The starting design is a nanobody that lays its CDR3 loop along a strand of its target, a GIY-YIG nuclease family protein from Planctomycetota.

Target sequence: MRRLPRFYCYLLLSDKGEVYCGYTNDIRRRFKEHNSSSNTGWTRGRRWRLLAVKCFLDDRSALLFERWVKKRRWMKPAWIRHSQPRLGELRRRHGISSPH

Starting nanobody: QVKLQESGGGLVQPGESLTLSCAVSVRSFSDYDVGWYRQAPGKQREMVASIYGDGFRTYLDSVKGRFTVSRDNTKNTVKLQMNSLKPEDTAIYYCNALDSFTASGRDYWGQGTQVTVSS

Backbone model:
Amino acid sequence: MRRLPRFYCYLLLSDKGEVYCGYTNDIRRRFKEHNSSSNTGWTRGRRWRLLAVKCFLDDRSALLFERWVKKRRWMKPAWIRHSQPRLGELRRRHGISSPH
Amino acid sequence: QVKLQESGGGLVQPGESLTLSCAVSVRSFSDYDVGWYRQAPGKQREMVASIYGDGFRTYLDSVKGRFTVSRDNTKNTVKLQMNSLKPEDTAIYYCNALDSFTASGRDYWGQGTQVTVSS
Repeated sequence: MRRLPRFYCYLLLSDKGEVYCGYTNDIRRRFKEHNSSSNTGWTRGRRWRLLAVKCFLDDRSALLFERWVKKRRWMKPAWIRHSQPRLGELRRRHGISSPH
Repeated sequence: QVKLQESGGGLVQPGESLTLSCAVSVRSFSDYDVGWYRQAPGKQREMVASIYGDGFRTYLDSVKGRFTVSRDNTKNTVKLQMNSLKPEDTAIYYCNALDSFTASGRDYWGQGTQVTVSS
């Protein structure tokens, strides 16, 4: 059975303690965009680190989950806790650094 | 190794009900999102209903209100209750388990179970 494309919801934590929730089909590109000096969006002017990730097989499910998370407190302790031990694989697979 | 086994398919009349079951052999079942997909002859596979480890659920618009997905984390099972079945619900139904908290996004499929609603 052919592999379906992947979509991701993610949480970023800024150096100022802000949390951003987004979704994408290319988390490496999007993470770089958030941290880029040419960023003109809401996340500009901060250094962001990946706090949590959740994978989906279709963009509709990812969009609905993003909306669901945004209607609740933006930080989900269980989502973050489950993501933290697994972020090492994400960093290797997608080239995402997590400097401290 | 993750193994999935669907059961509960069959031949029914319009308006009748079926319950599909998916047994998922994993240690950390709560970390997996489980979805029901279906494929009719000559059509693309479509997501029917999904239930996530955190209790979030999604449904295809055409089955919303008729189908209900649920999970039992003590038995590592997911069920799809299918009420008010219509001929257009005829398809092979597949269970999918997605390791949703990892960067890999690994997923696993069952072999499928046939649901036929006679017209």

In CDR3, Ser100 forms a backbone hydrogen bond with the target's Cys55, and Phe101 rests against a target helix. The nanobody's CDR2 meets another helix around target Trp68, its CDR1 makes salt bridges with target Lys54 and Arg86, and its framework covers the target's N-terminus.

All structures and binding effects here come from computation, not measurement. Numbering is sequential along each chain. Mutations are always in the nanobody, and each trial is compared with the baseline, the best design so far.

The first trial changes aspartate 31 to glutamate, alanine 103 to tryptophan, glycine 105 to aspartate and arginine 106 to tryptophan. On the target, the original residues respectively pair with Arg86, touch Leu90, bond through the backbone to Arg6 and graze Arg6. The combination is predicted to weaken binding. No reliable pose emerges, so although crowding in CDR3 is plausible, the cause stays open.

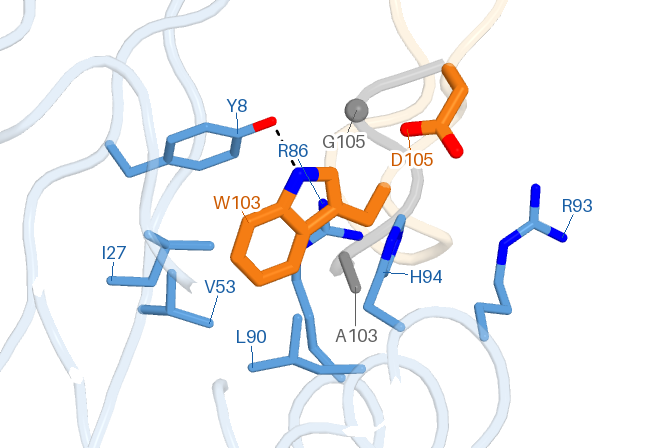
Alanine 103 to tryptophan and glycine 105 to aspartate near target Tyr8 and Leu90, with old side chains gray, new ones orange and target residues blue. Throughout, dashed lines are the polar contacts of just the one model drawn; some don't hold up in repeat predictions, and the text doesn't count them.

Trial 2 changes phenylalanine 101 to tryptophan, at the contact with target Trp79 and His82. This is expected to reduce affinity sharply. The variant cannot be placed with confidence; the double ring may be too large for the site.

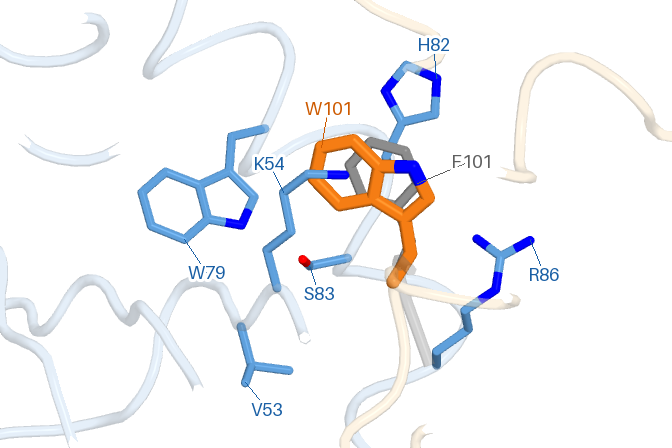
Phenylalanine 101 to tryptophan, with target Trp79 and His82.

Trial 3 combines phenylalanine 56 to tyrosine with serine 104 to glutamine. The phenylalanine lies against target Leu64, Phe65 and Trp68, and the serine's backbone bonds to target Arg3. The design ranks lower. Its pose is uncertain, and the two effects cannot be separated.

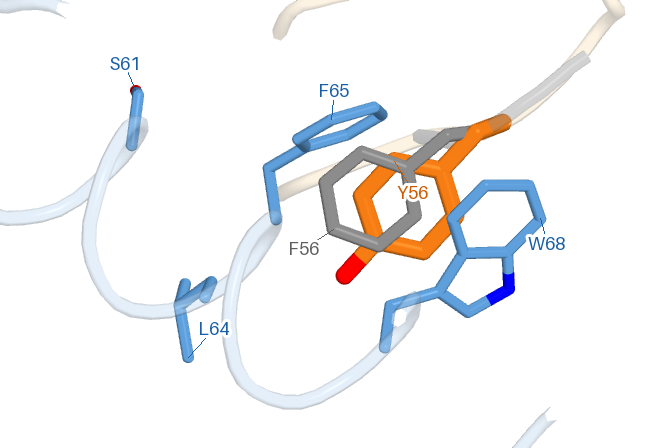
Phenylalanine 56 to tyrosine, overlaid on the baseline pose beside target Leu64, Phe65 and Trp68.

In trial 4, the mutation is alanine 103 to glutamate, where the methyl group touches target Leu90. The modelled interaction gets stronger, and this becomes the baseline. Glutamate keeps that contact, reaches target Ile27, and hydrogen-bonds to target His94 and, through its backbone, to target Tyr8. It probably suits the site by offering a nonpolar stem with a polar tip.

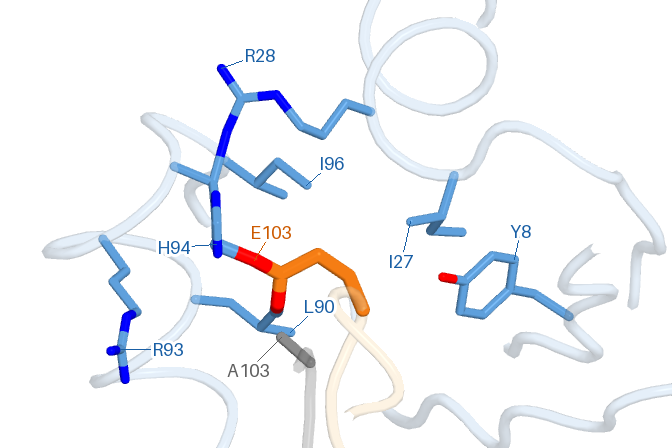
Alanine 103 to glutamate among target Tyr8, Ile27, Leu90 and His94.

Trial 5 changes phenylalanine 101 to serine, removing the ring that meets target Trp79 and His82. Predicted binding weakens greatly, and no dependable pose remains. Serine is presumably too small to cover those aromatic side chains.

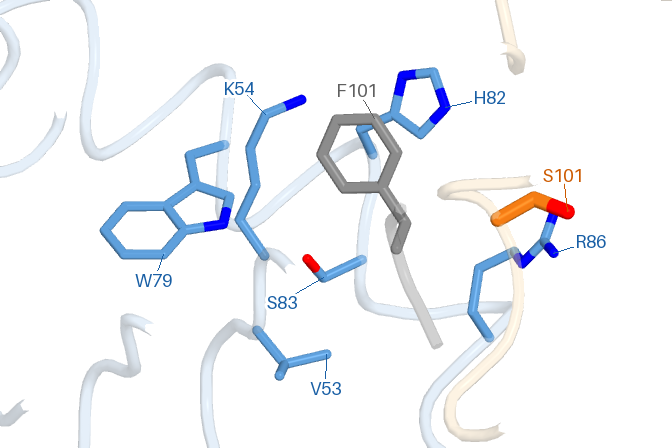
Phenylalanine 101 to serine, overlaid on the baseline pose near target Trp79 and His82.

Trial 6 brings together aspartate 54 to glutamate, threonine 58 to proline, phenylalanine 101 to tyrosine and serine 104 to aspartate. On the target, the aspartate touches Trp68 and Met75, the threonine Ser61 and Leu64, and the phenylalanine Trp79 and His82, while the serine's backbone bonds to Arg3. The set is expected to enhance affinity, and all four are carried forward.

Tyr101 keeps the ring contacts, reaches target Ser83 and hydrogen-bonds to target Lys54 and His82. Glu54 forms a salt bridge with target Lys54, and Asp104 with target Arg93, despite lying near the like-charged target Glu89. Pro58 only brushes target Ser61. The new polar bonds may explain the gain, though no single mutation can be credited.

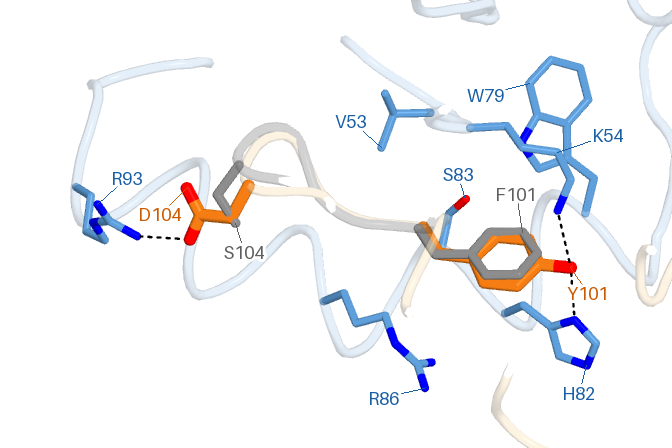
Phenylalanine 101 to tyrosine and serine 104 to aspartate, with target Lys54, Trp79, His82 and Arg93.

Trial 7 pairs serine 100 to glycine with glutamate 103 to isoleucine. The serine bonds to target Lys54 and Cys55, and the glutamate sits among target Tyr8, Ile27, Leu90 and His94. Predicted affinity is essentially unchanged, so the baseline stays. Glycine keeps the backbone bond to Cys55, and isoleucine lies against the same neighbors as glutamate did. Nonpolar contact may be making up for lost side-chain hydrogen bonds.

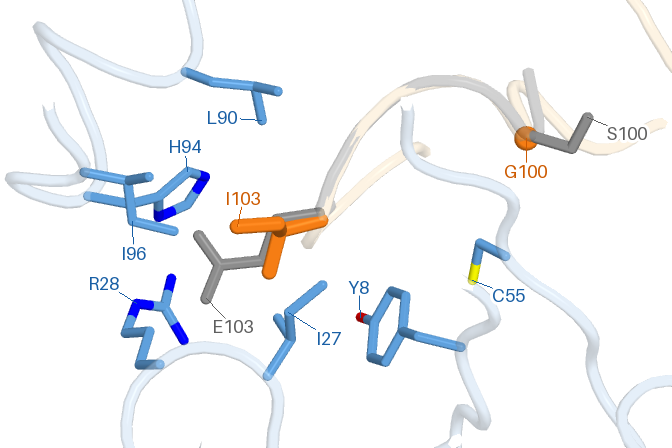
Glutamate 103 to isoleucine and serine 100 to glycine, with target Ile27, Cys55 and Leu90.

Trial 8 changes serine 100 to tyrosine, tyrosine 101 to aspartate, threonine 102 to tyrosine and aspartate 107 to tyrosine. On the target, these positions respectively hold Lys54 and Cys55, cover Trp79 and His82, touch Arg86 and pair with Arg6. The modelled interaction gets much weaker. Tyr102 finds target Val53, Leu87 and Leu90, but the backbone bond to Cys55, the aromatic contacts at 101 and the Arg6 salt bridge all vanish. The added nonpolar surface apparently cannot replace them.

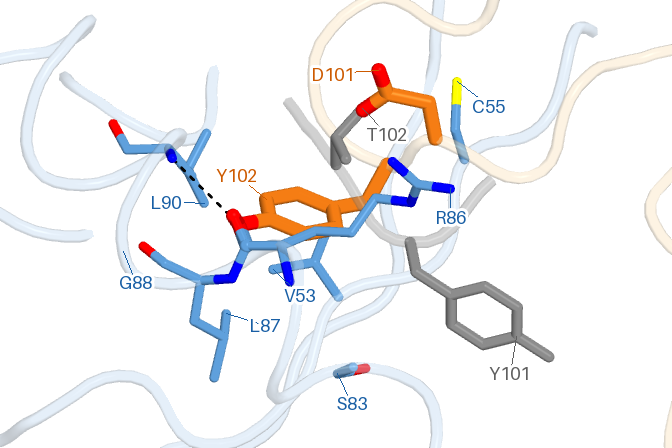
Threonine 102 to tyrosine and tyrosine 101 to aspartate near target Val53, Arg86 and Leu90.

Trial 9 introduces phenylalanine 56 to arginine and glycine 105 to proline. The ring touches the target's Phe56, Leu64, Phe65 and Trp68, and the glycine's backbone bonds to target Arg6. The pair is predicted to strengthen binding and joins the baseline.

Proline keeps the backbone bond and nestles against target Arg6, Tyr8 and Cys55, while arginine retains only Trp68. The nanobody's Asp31 gains a salt bridge with target Arg86, Thr102 bonds to that residue's backbone, and Glu54 loses its salt bridge. Proline may fill a hollow and stiffen the loop, but its effect is not isolated.

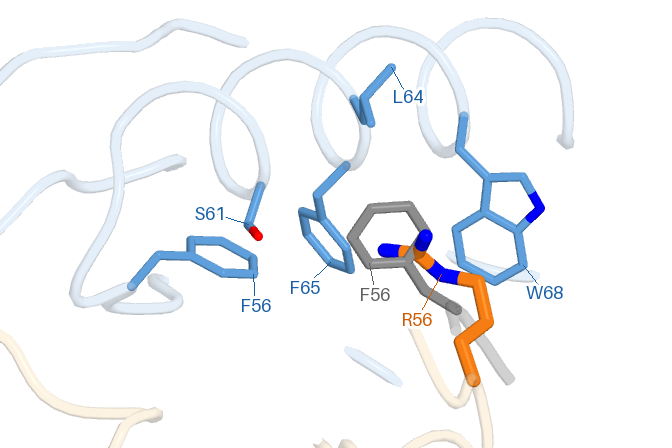
Phenylalanine 56 to arginine beside target Leu64, Phe65 and Trp68.

Trial 10 changes proline 105 to tyrosine, amid target Arg6, Tyr8 and Cys55. The design ranks far lower. Tyrosine gains a hydrogen bond to target His94, but the bonds from Asp31 and Thr102 to target Arg86 disappear. A bulkier, less constrained residue probably shifts the loop at its neighbors' expense.

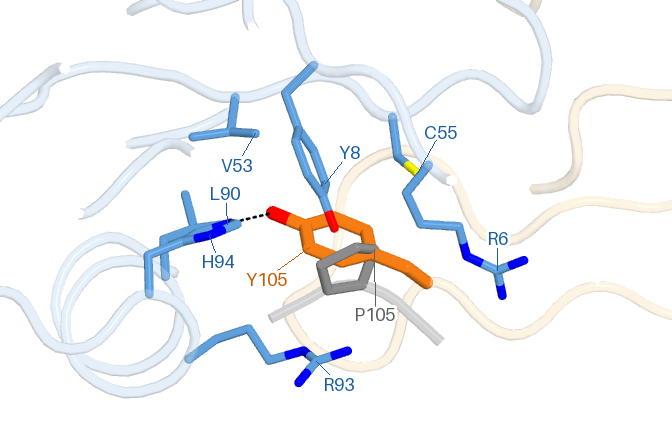
Proline 105 to tyrosine, with target Arg6, Tyr8, Cys55 and His94.

Trial 11 combines serine 28 to glutamine with tyrosine 101 to isoleucine. The serine has no lasting target contact, whereas the tyrosine meets target Lys54, Trp79, His82 and Ser83. A large drop in affinity is expected, and the pose is unresolved. Losing the flat ring is the likelier cause, given trial 5.

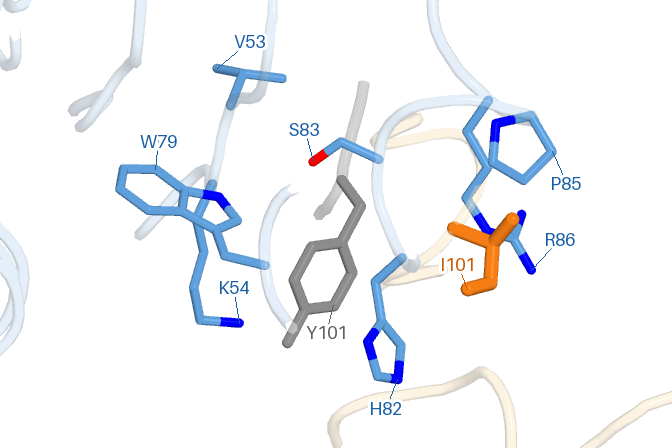
Tyrosine 101 to isoleucine, overlaid on the baseline pose near target Lys54, Trp79 and His82.

Trial 12 changes arginine 56 to phenylalanine and glutamate 103 to serine. The arginine touches target Trp68; in this baseline, the glutamate contacts target Leu50 and Leu90 and bonds to the backbone of target Gly88, Glu89 and Leu90. The modelled interaction gets weaker. Phenylalanine recovers its nonpolar contacts, but serine bonds to target Tyr8 and His94 instead of that backbone, which it may be too short to reach.

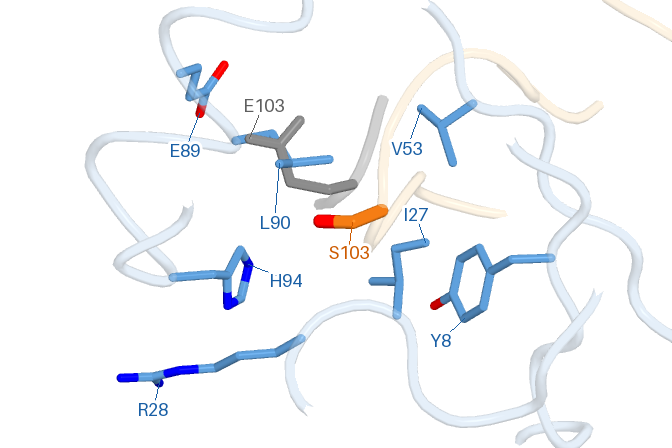
Glutamate 103 to serine among target Tyr8, Glu89, Leu90 and His94.

Trial 13 makes the mutations tyrosine 101 to valine and glutamate 103 to valine, at the contacts with target Trp79 and His82 and with the target backbone around Glu89. Together they are predicted to weaken binding severely. The nanobody shifts, leaving Val101 against target Arg86 and Val103 against target Ile27 and Val53. These short branched side chains seem unable to hold the original sites.

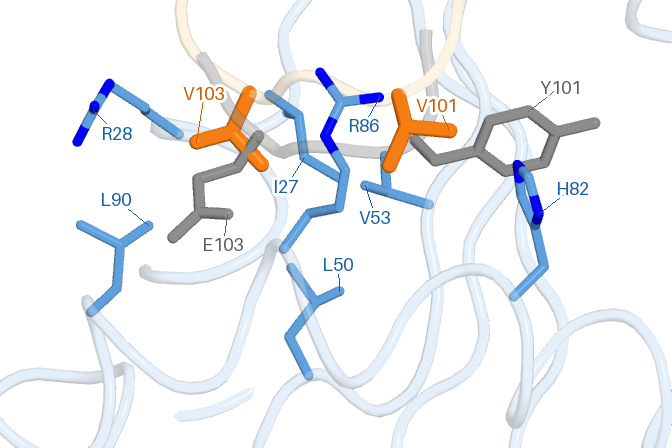
Glutamate 103 to valine and tyrosine 101 to valine near target Ile27, Val53 and Arg86.

Trial 14 changes serine 100 to valine, where the serine bonds to target Lys54 and Cys55. Expected affinity falls steeply, with no trustworthy pose. Since glycine is tolerated in trial 7, crowding of the backbone pairing is a likelier explanation than loss of the hydroxyl.

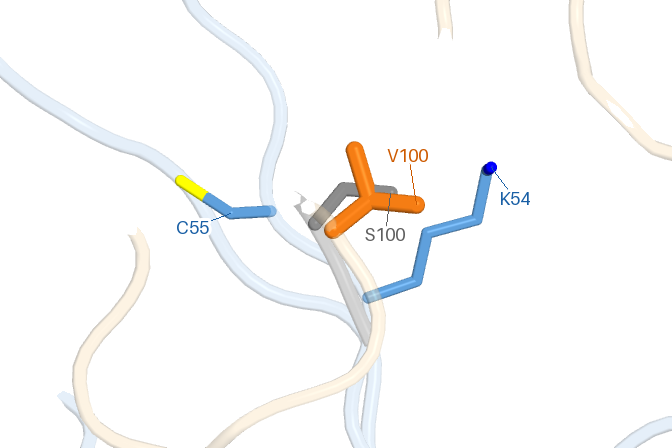
Serine 100 to valine beside target Lys54 and Cys55.

Trial 15 combines serine 28 to leucine, arginine 56 to isoleucine, tyrosine 101 to serine and glutamate 103 to serine. The first position has no steady partner, and the others meet target Trp68, the Trp79 and His82 patch, and the backbone around Glu89. The variant ranks much lower. Leu28 remains unengaged and Ile56 adds target Leu64 and Phe65, but Ser101 only skims the surface and Ser103 keeps just target Leu90. The two serines probably account for much of the loss.

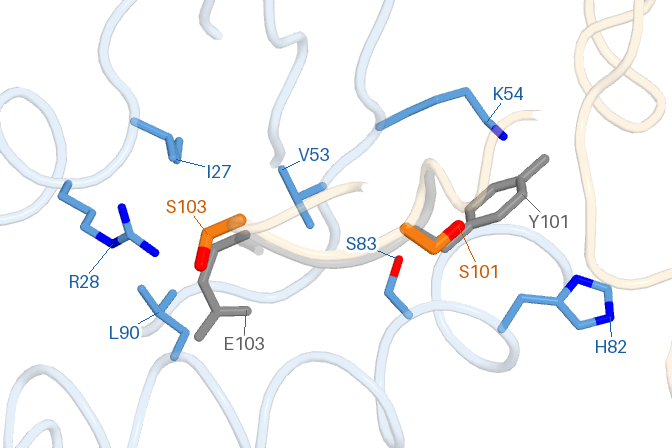
Glutamate 103 to serine and tyrosine 101 to serine, with target Lys54, His82 and Leu90.

Trial 16 changes tyrosine 52 to aspartate, replacing a ring that lies against the target's Lys54 and Phe56. Predicted binding holds about level, and the mutation is not kept. Aspartate still touches Lys54, and the nanobody's Glu54 gains a hydrogen bond to target His82, perhaps offsetting the lost ring contact.

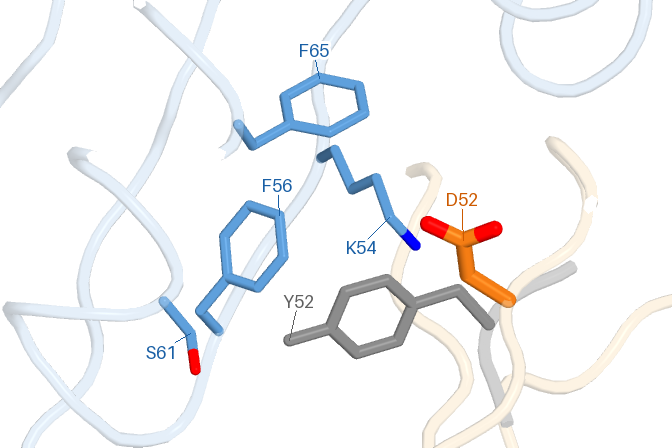
Tyrosine 52 to aspartate near target Lys54 and Phe56.

Trial 17 changes glutamate 103 to serine alone, at the contact with target Leu50 and the backbone from Gly88 to Leu90. This is expected to reduce affinity greatly. Serine touches target Ile27 and Leu90 but makes none of the backbone bonds. Thr102 also loses its bond to target Arg86, and Asp104 its salt bridge with target Arg28, suggesting that glutamate steadies this whole stretch. The loss is milder in trial 12, which also restores phenylalanine 56, so there is little reason to credit arginine for the gain in trial 9.

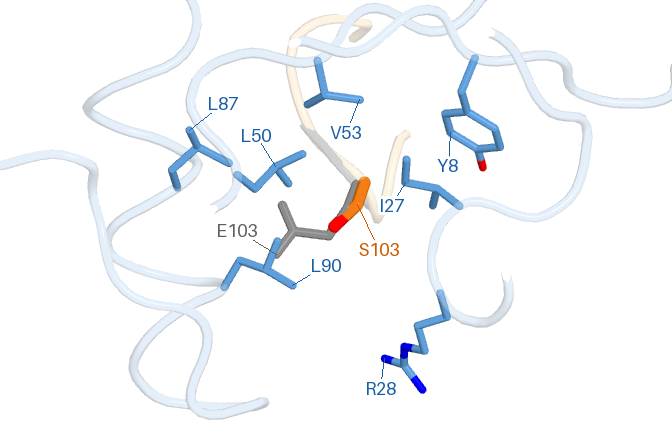
Glutamate 103 to serine among target Ile27, Leu50 and Leu90.

The best design overall is the one from trial 9, carrying Glu54, Arg56, Pro58, Tyr101, Glu103, Asp104 and Pro105. It is predicted to bind far more strongly than the starting nanobody, with a confidently modelled interface.

Final nanobody: QVKLQESGGGLVQPGESLTLSCAVSVRSFSDYDVGWYRQAPGKQREMVASIYGEGRRPYLDSVKGRFTVSRDNTKNTVKLQMNSLKPEDTAIYYCNALDSYTEDPRDYWGQGTQVTVSS

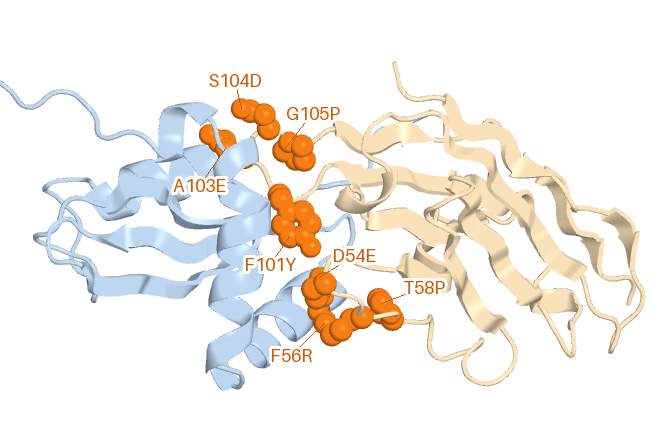
The final complex, with the target pale blue, the nanobody pale orange and side chains that differ from the start as orange spheres.

The predictions favor a binder whose CDR3 fits closely along the target's strand at Cys55. Position 100 should stay small, like serine, to preserve the backbone pairing. Position 101 needs a single aromatic ring against target Trp79 and His82, with tyrosine also able to bond to target Lys54. At 103, glutamate is favored for reaching the target backbone near Leu90, although isoleucine is tolerated in an earlier baseline. At 105, compact proline suits the space by target Arg6, Tyr8 and Cys55.

Around this core, the modelled interface pairs the binder's Asp31 and Asp99 with target Arg86, Asp33 with target Lys54, Asp104 with target Arg28 and Asp107 with target Arg6, though none of these is tested alone. CDR2 positions 52 and 56 appear more forgiving. The predictions argue against branched or bulky residues at 100, tryptophan or nonaromatic residues at 101, serine at 103 and tyrosine at 105.